# Substitutions in a minibinder against a streptococcal DUF4298 protein

The target is a DUF4298 domain-containing protein from an unclassified Streptococcus, possibly a single domain of it. Its binding site is a mostly helical surface, with aromatic and aliphatic side chains bordered by acidic ones.

Target sequence: METIEHIKQMEKTLNQGEKSLSQTLDNLEEIQQNLDHYQTLFAYYQSPEWFEHFALDEQGKLPVDLPRGVLSEDGIYNFLATYVSLADKLKEVSDKMSQKLDELRPKD

Starting minibinder, 77 residues: NETQDRVLSYQIAFVISPTRLFADHGQFEGAFARWRKGIRAAGQIENPEIRRFFEDELADLREEVERQEREYREANQ

The predicted pose of the binder on its target:
Amino acid sequence: METIEHIKQMEKTLNQGEKSLSQTLDNLEEIQQNLDHYQTLFAYYQSPEWFEHFALDEQGKLPVDLPRGVLSEDGIYNFLATYVSLADKLKEVSDKMSQKLDELRPKD
Amino acid sequence: NETQDRVLSYQIAFVISPTRLFADHGQFEGAFARWRKGIRAAGQIENPEIRRFFEDELADLREEVERQEREYREANQ
Repeated sequence: METIEHIKQMEKTLNQGEKSLSQTLDNLEEIQQNLDHYQTLFAYYQSPEWFEHFALDEQGKLPVDLPRGVLSEDGIYNFLATYVSLADKLKEVSDKMSQKLDELRPKD
Repeated sequence: NETQDRVLSYQIAFVISPTRLFADHGQFEGAFARWRKGIRAAGQIENPEIRRFFEDELADLREEVERQEREYREANQ
């Protein structure tokens, strides 16, 4: 009974862990492939082109159904905050995982 | 917190260039809107040396934009 419960707990940890880590790896691969696109987006917010597009929106010259969160004052600005926050979190978690892996090494 | 200050520092740097760009194109309302994001973010920085650095830089930027705006108004009178 105690042995069976221990096996069940380990199986649950394994299955949830495999799912969690695999989804995270997929997301990180997507981020890595899009880093240049994010740089283009940041450059757009800093550019005269953004200003020109913002003016078109103010003049009512853009289609009313066009998604235009990128022309808000906060959209790209807040995305940069998310980007920097994630970069810091990834370093933190990577360091902790490395410490846990070191605990598995044979001791001299 | 160092992560929060680092995020804020990137956000401040991110709006300085467009503040100048808007002012250079005579779009002073836009320039001040970007500047206000910067000064609000600087006020949230916890490290006082980093906060002072950005507040001083943004104060200089504001003076520059205000001078450009006065010159623009005078040239268009």

Every structure and binding outcome here comes from prediction, not measurement.

The binder's first helix supplies most of the starting interface. Its early turns meet target Ala81, Val84 and Asp88, its middle sets Phe14 against a patch around target Tyr45 and Leu80, and its later turns reach target Pro48, Trp50 and Phe51. From the second helix, Arg34 and Lys37 engage target Glu73 and Asp74. Each mutant is made from, and compared with, the best binder so far, called the reference.

## V7I, Q11M and F14A

Consider V7I, Q11M and F14A together: predicted binding worsens. Phe14 lies against target Phe42, Tyr45, Gln46, Ile76, Tyr77 and Leu80, a patch that alanine only grazes. Ile7 trades target Ala81 for Ala87, and Met11 adds packing but loses glutamine's hydrogen bond to the backbone of target Tyr77. The vacated patch and missing bond are both plausible costs.

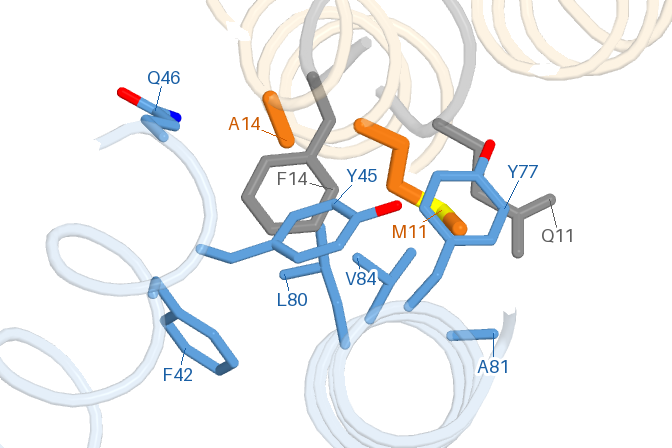
F14A and Q11M near target Phe42, Tyr45, Tyr77 and Leu80, with old side chains gray, new ones orange and target residues blue. In every panel, a dashed line is a polar contact in that particular model; the discussion ignores those that don't recur across predictions.

## T3R, Y10R and R34W

When T3R, Y10R and R34W enter the reference, predicted binding declines sharply. Originally, Thr3 touches target Asp88, Tyr10 rests on target Val84, and Arg34 forms a salt bridge with target Glu73. Tryptophan cannot make that bridge, but the mutant has no reliable modelled placement, so the cause remains open.

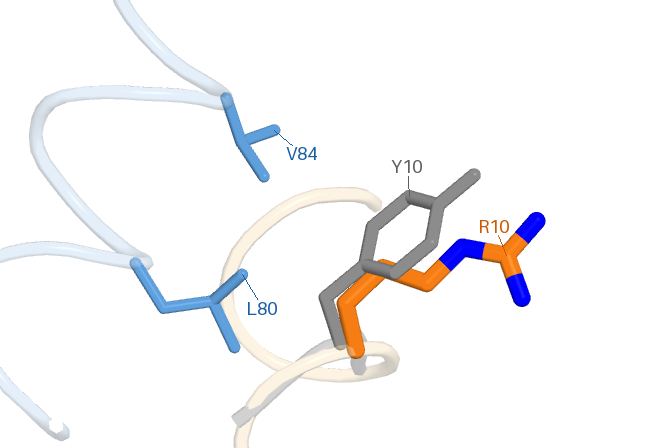
Y10R, overlaid on the reference pose, beside target Leu80 and Val84.

## Y10M and Q11M

With Y10M and Q11M, the binder is predicted to rank below the reference. Met10 only brushes target Leu80 and Val84, while Met11 again gives up the hydrogen bond to target Tyr77. Losses elsewhere include the salt bridge from binder Arg6 to target Asp88. Flexible nonpolar chains seem to be poor replacements for this pair.

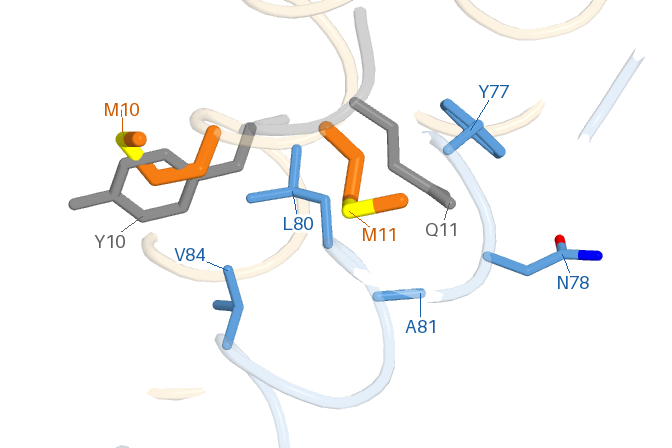
Q11M and Y10M with target Tyr77, Leu80, Ala81 and Val84.

## Q11F, L21F and R34N

For Q11F, L21F and R34N, the computed consequence is much weaker binding. Phenylalanine lacks the amide that links Gln11 to target Tyr77, and it is bulkier than Leu21, which sits against target Ser47 and Pro48. Asn34 lacks the charge that pairs with target Glu73. Any of these could matter, since no dependable complex emerges.

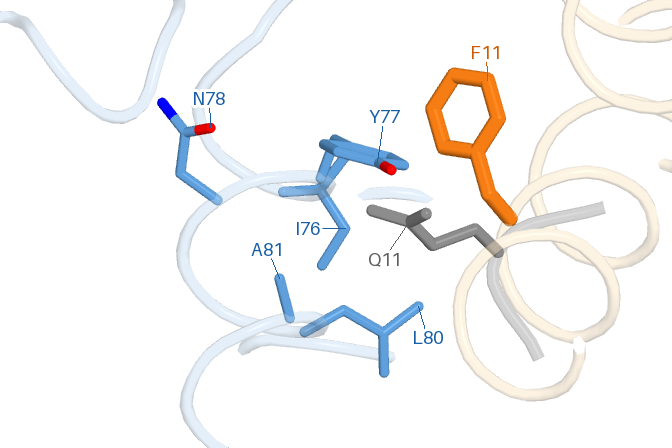
Q11F near target Tyr77, Asn78, Leu80 and Ala81.

## Q11H and F22L

Introducing Q11H and F22L lowers predicted binding greatly. Histidine may not reproduce the hydrogen bond from Gln11 to target Tyr77, and leucine offers target Trp50 and Phe51 less surface than the ring of Phe22. Both are inferences, as the mutant's position is uncertain.

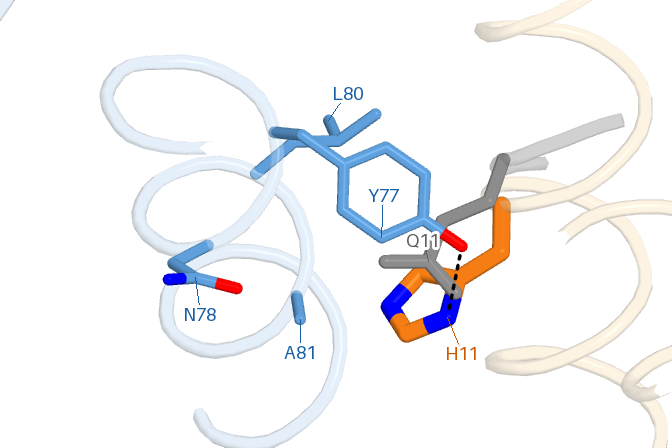
Q11H beside target Tyr77, Asn78, Leu80 and Ala81.

## V7W and R34Y

Carrying V7W and R34Y, the binder is expected to fall far below the reference. Compact Val7 fits against target Ala81 and Val84, where tryptophan may be too large. Tyrosine might suit target Tyr45 and Trp50, which neighbour binder Arg34, but it has no charge for target Glu73. The new contacts cannot be assigned with confidence.

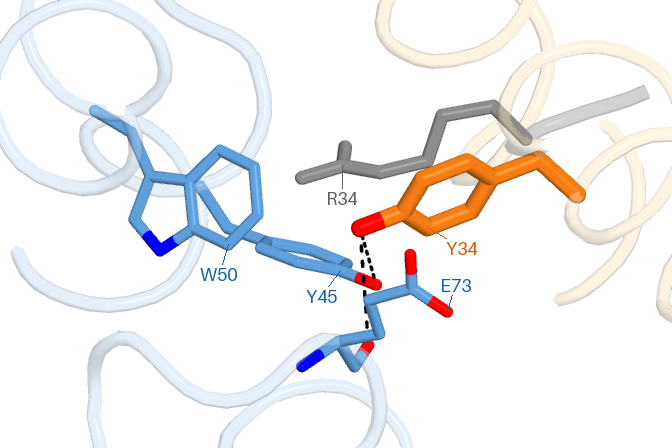
R34Y with target Tyr45, Trp50 and Glu73.

## R6Q, R34H and A41E

Take R6Q, R34H and A41E: predicted binding is far worse. The mutant loses the arginines that pair with target Asp88 and Glu73, and gains a carboxylate where Ala41 skims target Tyr77. No clear binding mode results, though a shift toward negative charge plausibly disfavors this acid-bordered site.

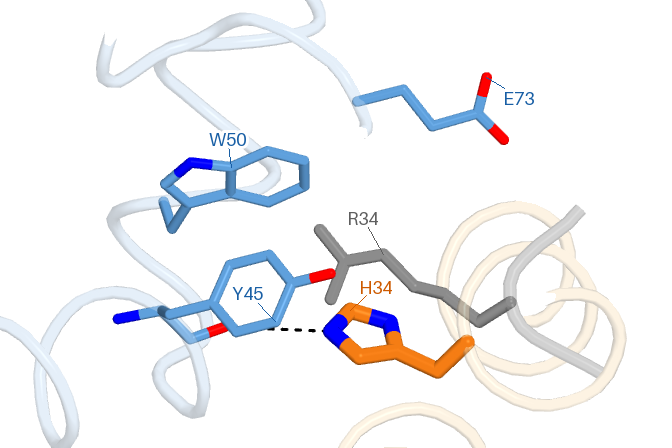
R34H near target Tyr45, Trp50 and Glu73.

## V7P and K37R

When V7P and K37R are introduced, modelled binding declines. Arg37 forms salt bridges with target Glu73 and Asp74, but loses lysine's hydrogen bond to the Glu73 backbone and its contact with target Tyr77. Pro7 keeps target Val84 and loses Ala81. Having no backbone amide hydrogen, proline may also disturb the first helix.

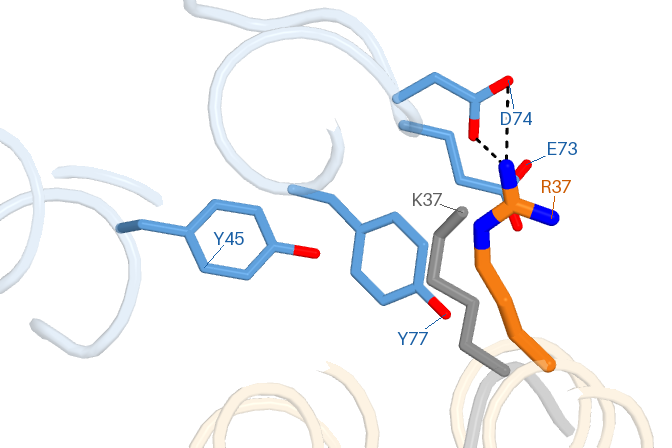
K37R beside target Glu73, Asp74 and Tyr77.

## A13H, F14W and V15Q

With A13H, F14W and V15Q, the predicted ranking drops far below the reference. Ala13 has only a glancing contact with target Gln46, whereas Phe14 fills the central patch and Val15 leans on target Tyr77. Tryptophan may overfill the patch and glutamine may be too polar, but there is no trustworthy pose to check.

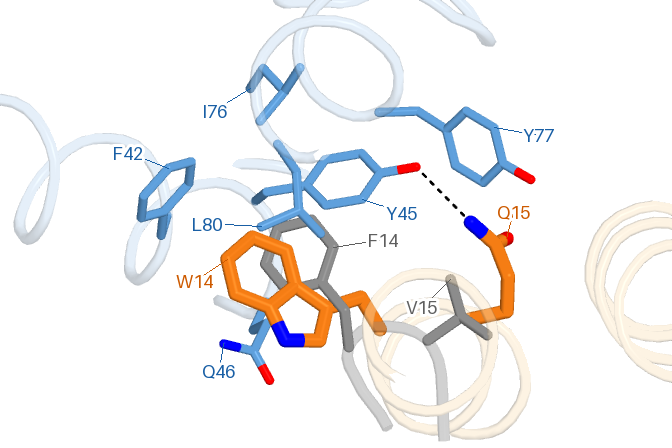
F14W and V15Q with target Phe42, Tyr45, Tyr77 and Leu80.

## Q11I, V15R and F22H

The combination Q11I, V15R and F22H brings a large predicted loss of binding. It removes the amide that bonds to target Tyr77, puts a charge where Val15 meets that residue, and offers target Trp50 and Phe51 a more polar ring. The complex is unresolved, and these possible costs cannot be separated.

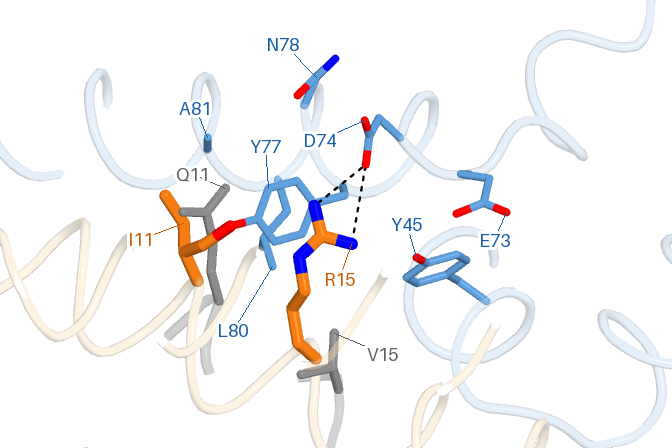
Q11I and V15R near target Glu73, Asp74, Tyr77 and Ala81.

## R6L and K37E

When R6L and K37E are placed in the reference, predicted binding weakens. Arg6 and Lys37 form salt bridges with target Asp88 and Asp74, respectively. Although the mutant cannot be placed reliably, leucine has no charge to offer and glutamate would probably be repelled. The starting design remains the reference.

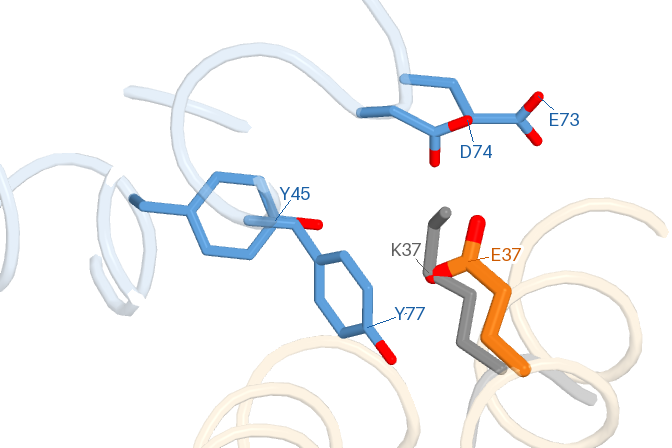
K37E beside target Glu73, Asp74 and Tyr77.

## F14L and L21I

With F14L and L21I, the binder is predicted to rank far above the reference, and both are carried forward. Leu14 retains target Tyr45, Gln46, Tyr77 and Leu80, while losing Phe42, Ile76 and the backbone hydrogen bond to Gln46. Ile21 keeps target Ser47 and Pro48 and adds Phe51. Binder Tyr10 now reaches target Leu80, and binder Ser17 meets target Gln46.

Leucine may cover the patch better than alanine while letting the helix settle better than a ring does, though neither substitution is tested alone. The hydrogen bond from binder Arg34 to target Tyr45 disappears, so it seems dispensable.

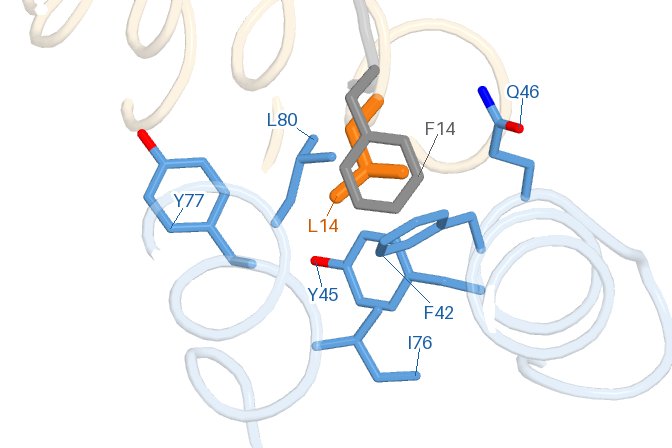
F14L among target Phe42, Tyr45, Gln46, Ile76, Tyr77 and Leu80.

## Y10L, Q11Y and H25L

Consider Y10L, Q11Y and H25L in the new reference: predicted binding worsens greatly. The mutant removes the Tyr10 ring from target Leu80 and Val84 and the His25 ring from target Phe51, and has no credible pose. As with other replacements of Gln11, disrupting its hydrogen bond to target Tyr77 may contribute.

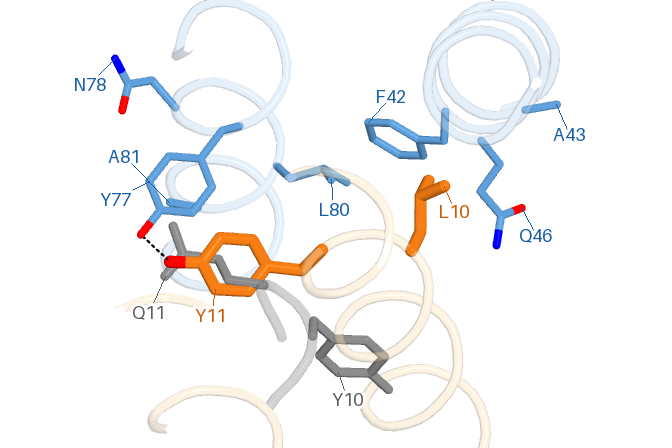
Q11Y and Y10L near target Phe42, Gln46, Tyr77 and Leu80.

## R6K and P18T

Introducing R6K and P18T reduces computed binding. Lys6 preserves the salt bridge to target Asp88 and adds contact with Val84. Pro18 lies against target Tyr45 and Gln46, but threonine keeps only Gln46, and binder Leu14 loses target Tyr77. Looser central packing is a possible explanation, and neither substitution is kept.

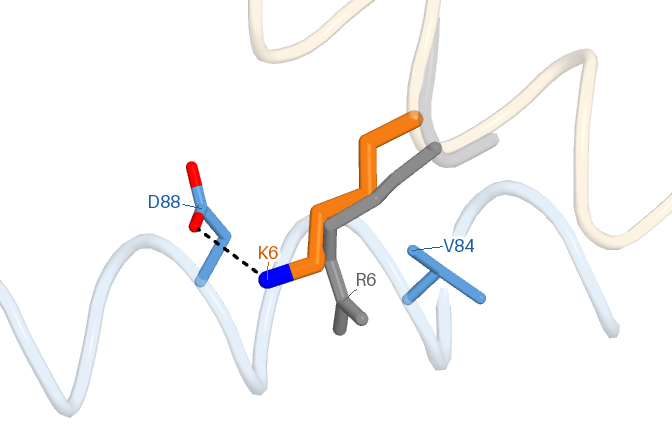
R6K with target Val84 and Asp88.

## Y10E, A13R and Q27A

With Y10E, A13R and Q27A, the binder is expected to outrank the reference, and it becomes the new one. The contacts do not explain the gain. Like their predecessors, Glu10 lies against target Leu80 and Val84, Arg13 grazes target Gln46, and Ala27 touches target Phe51. Glutamate and arginine three positions apart can stabilize a helix, but that is conjecture here.

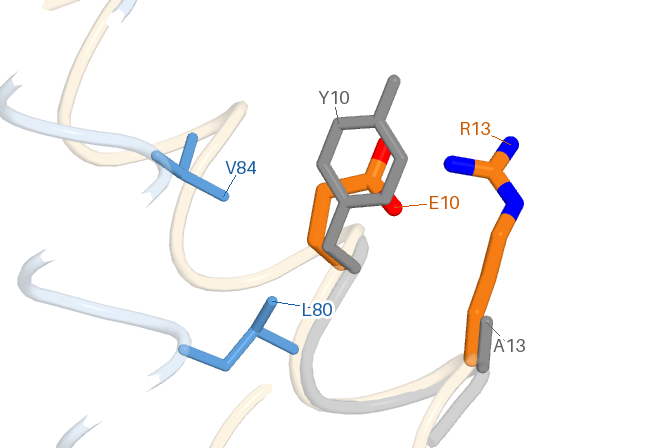
Y10E and A13R with target Leu80 and Val84.

## H25Y and G38V

For H25Y and G38V, the predicted consequence is better binding, and both join the reference. Tyr25 keeps histidine's contact with target Phe51 and adds a hydrogen bond to target Glu52, plausibly through its longer reach. Binder position 38 makes no persistent target contact before or after, though replacing glycine could stiffen the second helix. The gain comes even though binder Leu14 loses target Tyr77.

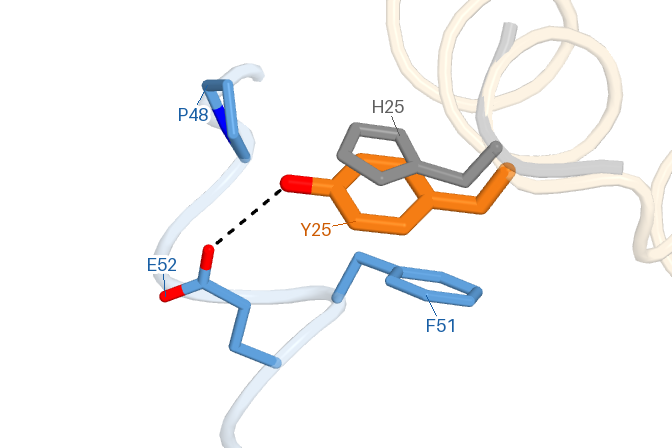
H25Y beside target Pro48, Phe51 and Glu52.

## L14R and F22L

When L14R and F22L enter this reference, predicted binding falls steeply. In the reference, Leu14 meets target Phe42, Tyr45, Gln46, Ile76 and Leu80, while Phe22 meets target Trp50, Phe51 and Phe54. Burying a charge in the first patch and withdrawing a ring from the second are both likely costs, although the mutant's geometry is uncertain.

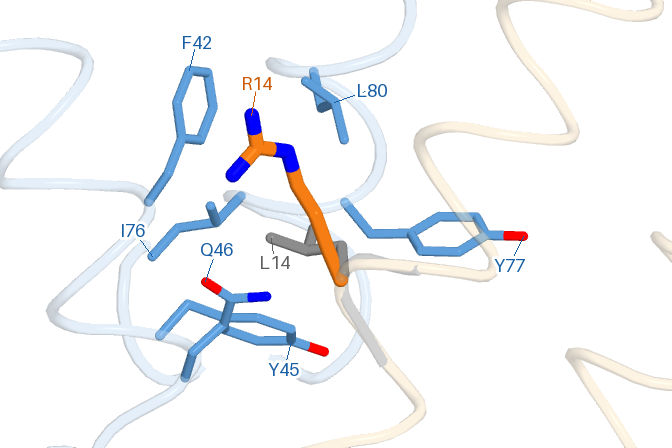
L14R, overlaid on the reference pose, among target Phe42, Tyr45, Ile76 and Leu80.

## S17R and R34M

With S17R and R34M, the binder is predicted to rank below the reference, and neither is kept. Arg17 still touches target Gln46 but loses serine's hydrogen bond to its backbone. Met34 settles against target Trp50, whereas Arg34 by now only skims Trp50, Phe54 and Glu73. Binder Arg6 also gains contact with target Val84. The added packing may not repay the lost hydrogen bond or the lost charge near target Glu73.

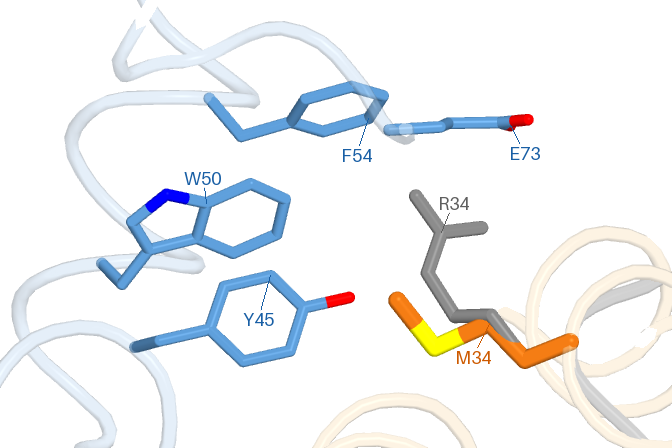
R34M near target Tyr45, Trp50, Phe54 and Glu73.

## The final design and the target's preferences

The best design carries Y10E, A13R, F14L, L21I, H25Y, Q27A and G38V. It is predicted to bind far better than the start, and its interface is modelled with confidence.

Final sequence: NETQDRVLSEQIRLVISPTRIFADYGAFEGAFARWRKVIRAAGQIENPEIRRFFEDELADLREEVERQEREYREANQ

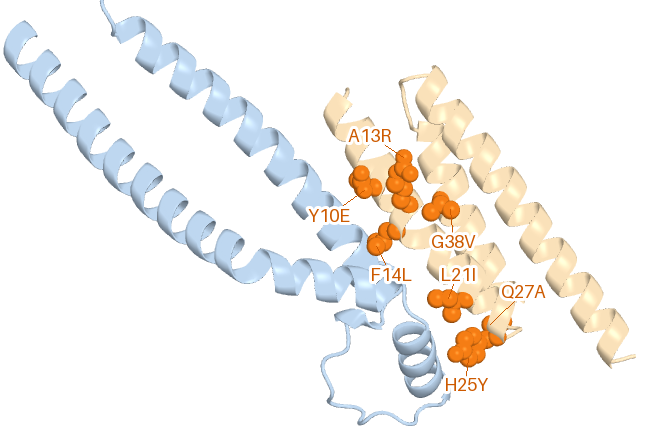
The whole final complex, with the target pale blue, the binder pale orange and side chains that differ from the start as orange spheres.

Because the substitutions come in groups, preferences at single positions are inferences. The predictions favor a first helix with a closely fitted nonpolar face. Medium-sized Leu14 occupies the central patch, Val7 meets target Ala81 and Val84, Val15 meets target Tyr77, and Pro18 meets target Tyr45 and Gln46. Branched Ile21 and aromatic Phe22 and Tyr25 gather around target Phe51.

They also favor well-placed polar groups. Binder Gln11 and Ser17 bond to the target backbone at Tyr77 and Gln46, and binder Tyr25 bonds to target Glu52. At the acidic margins, binder Thr3 and Arg6 engage target Asp88, while binder Lys37 pairs with target Glu73 and Asp74.

The predictions disfavor combinations that put a tiny, very bulky or charged side chain at binder position 14, replace Gln11, Phe22 or Arg34, make position 15 polar, place proline or tryptophan at position 7, or remove the positive charges facing the target's acids.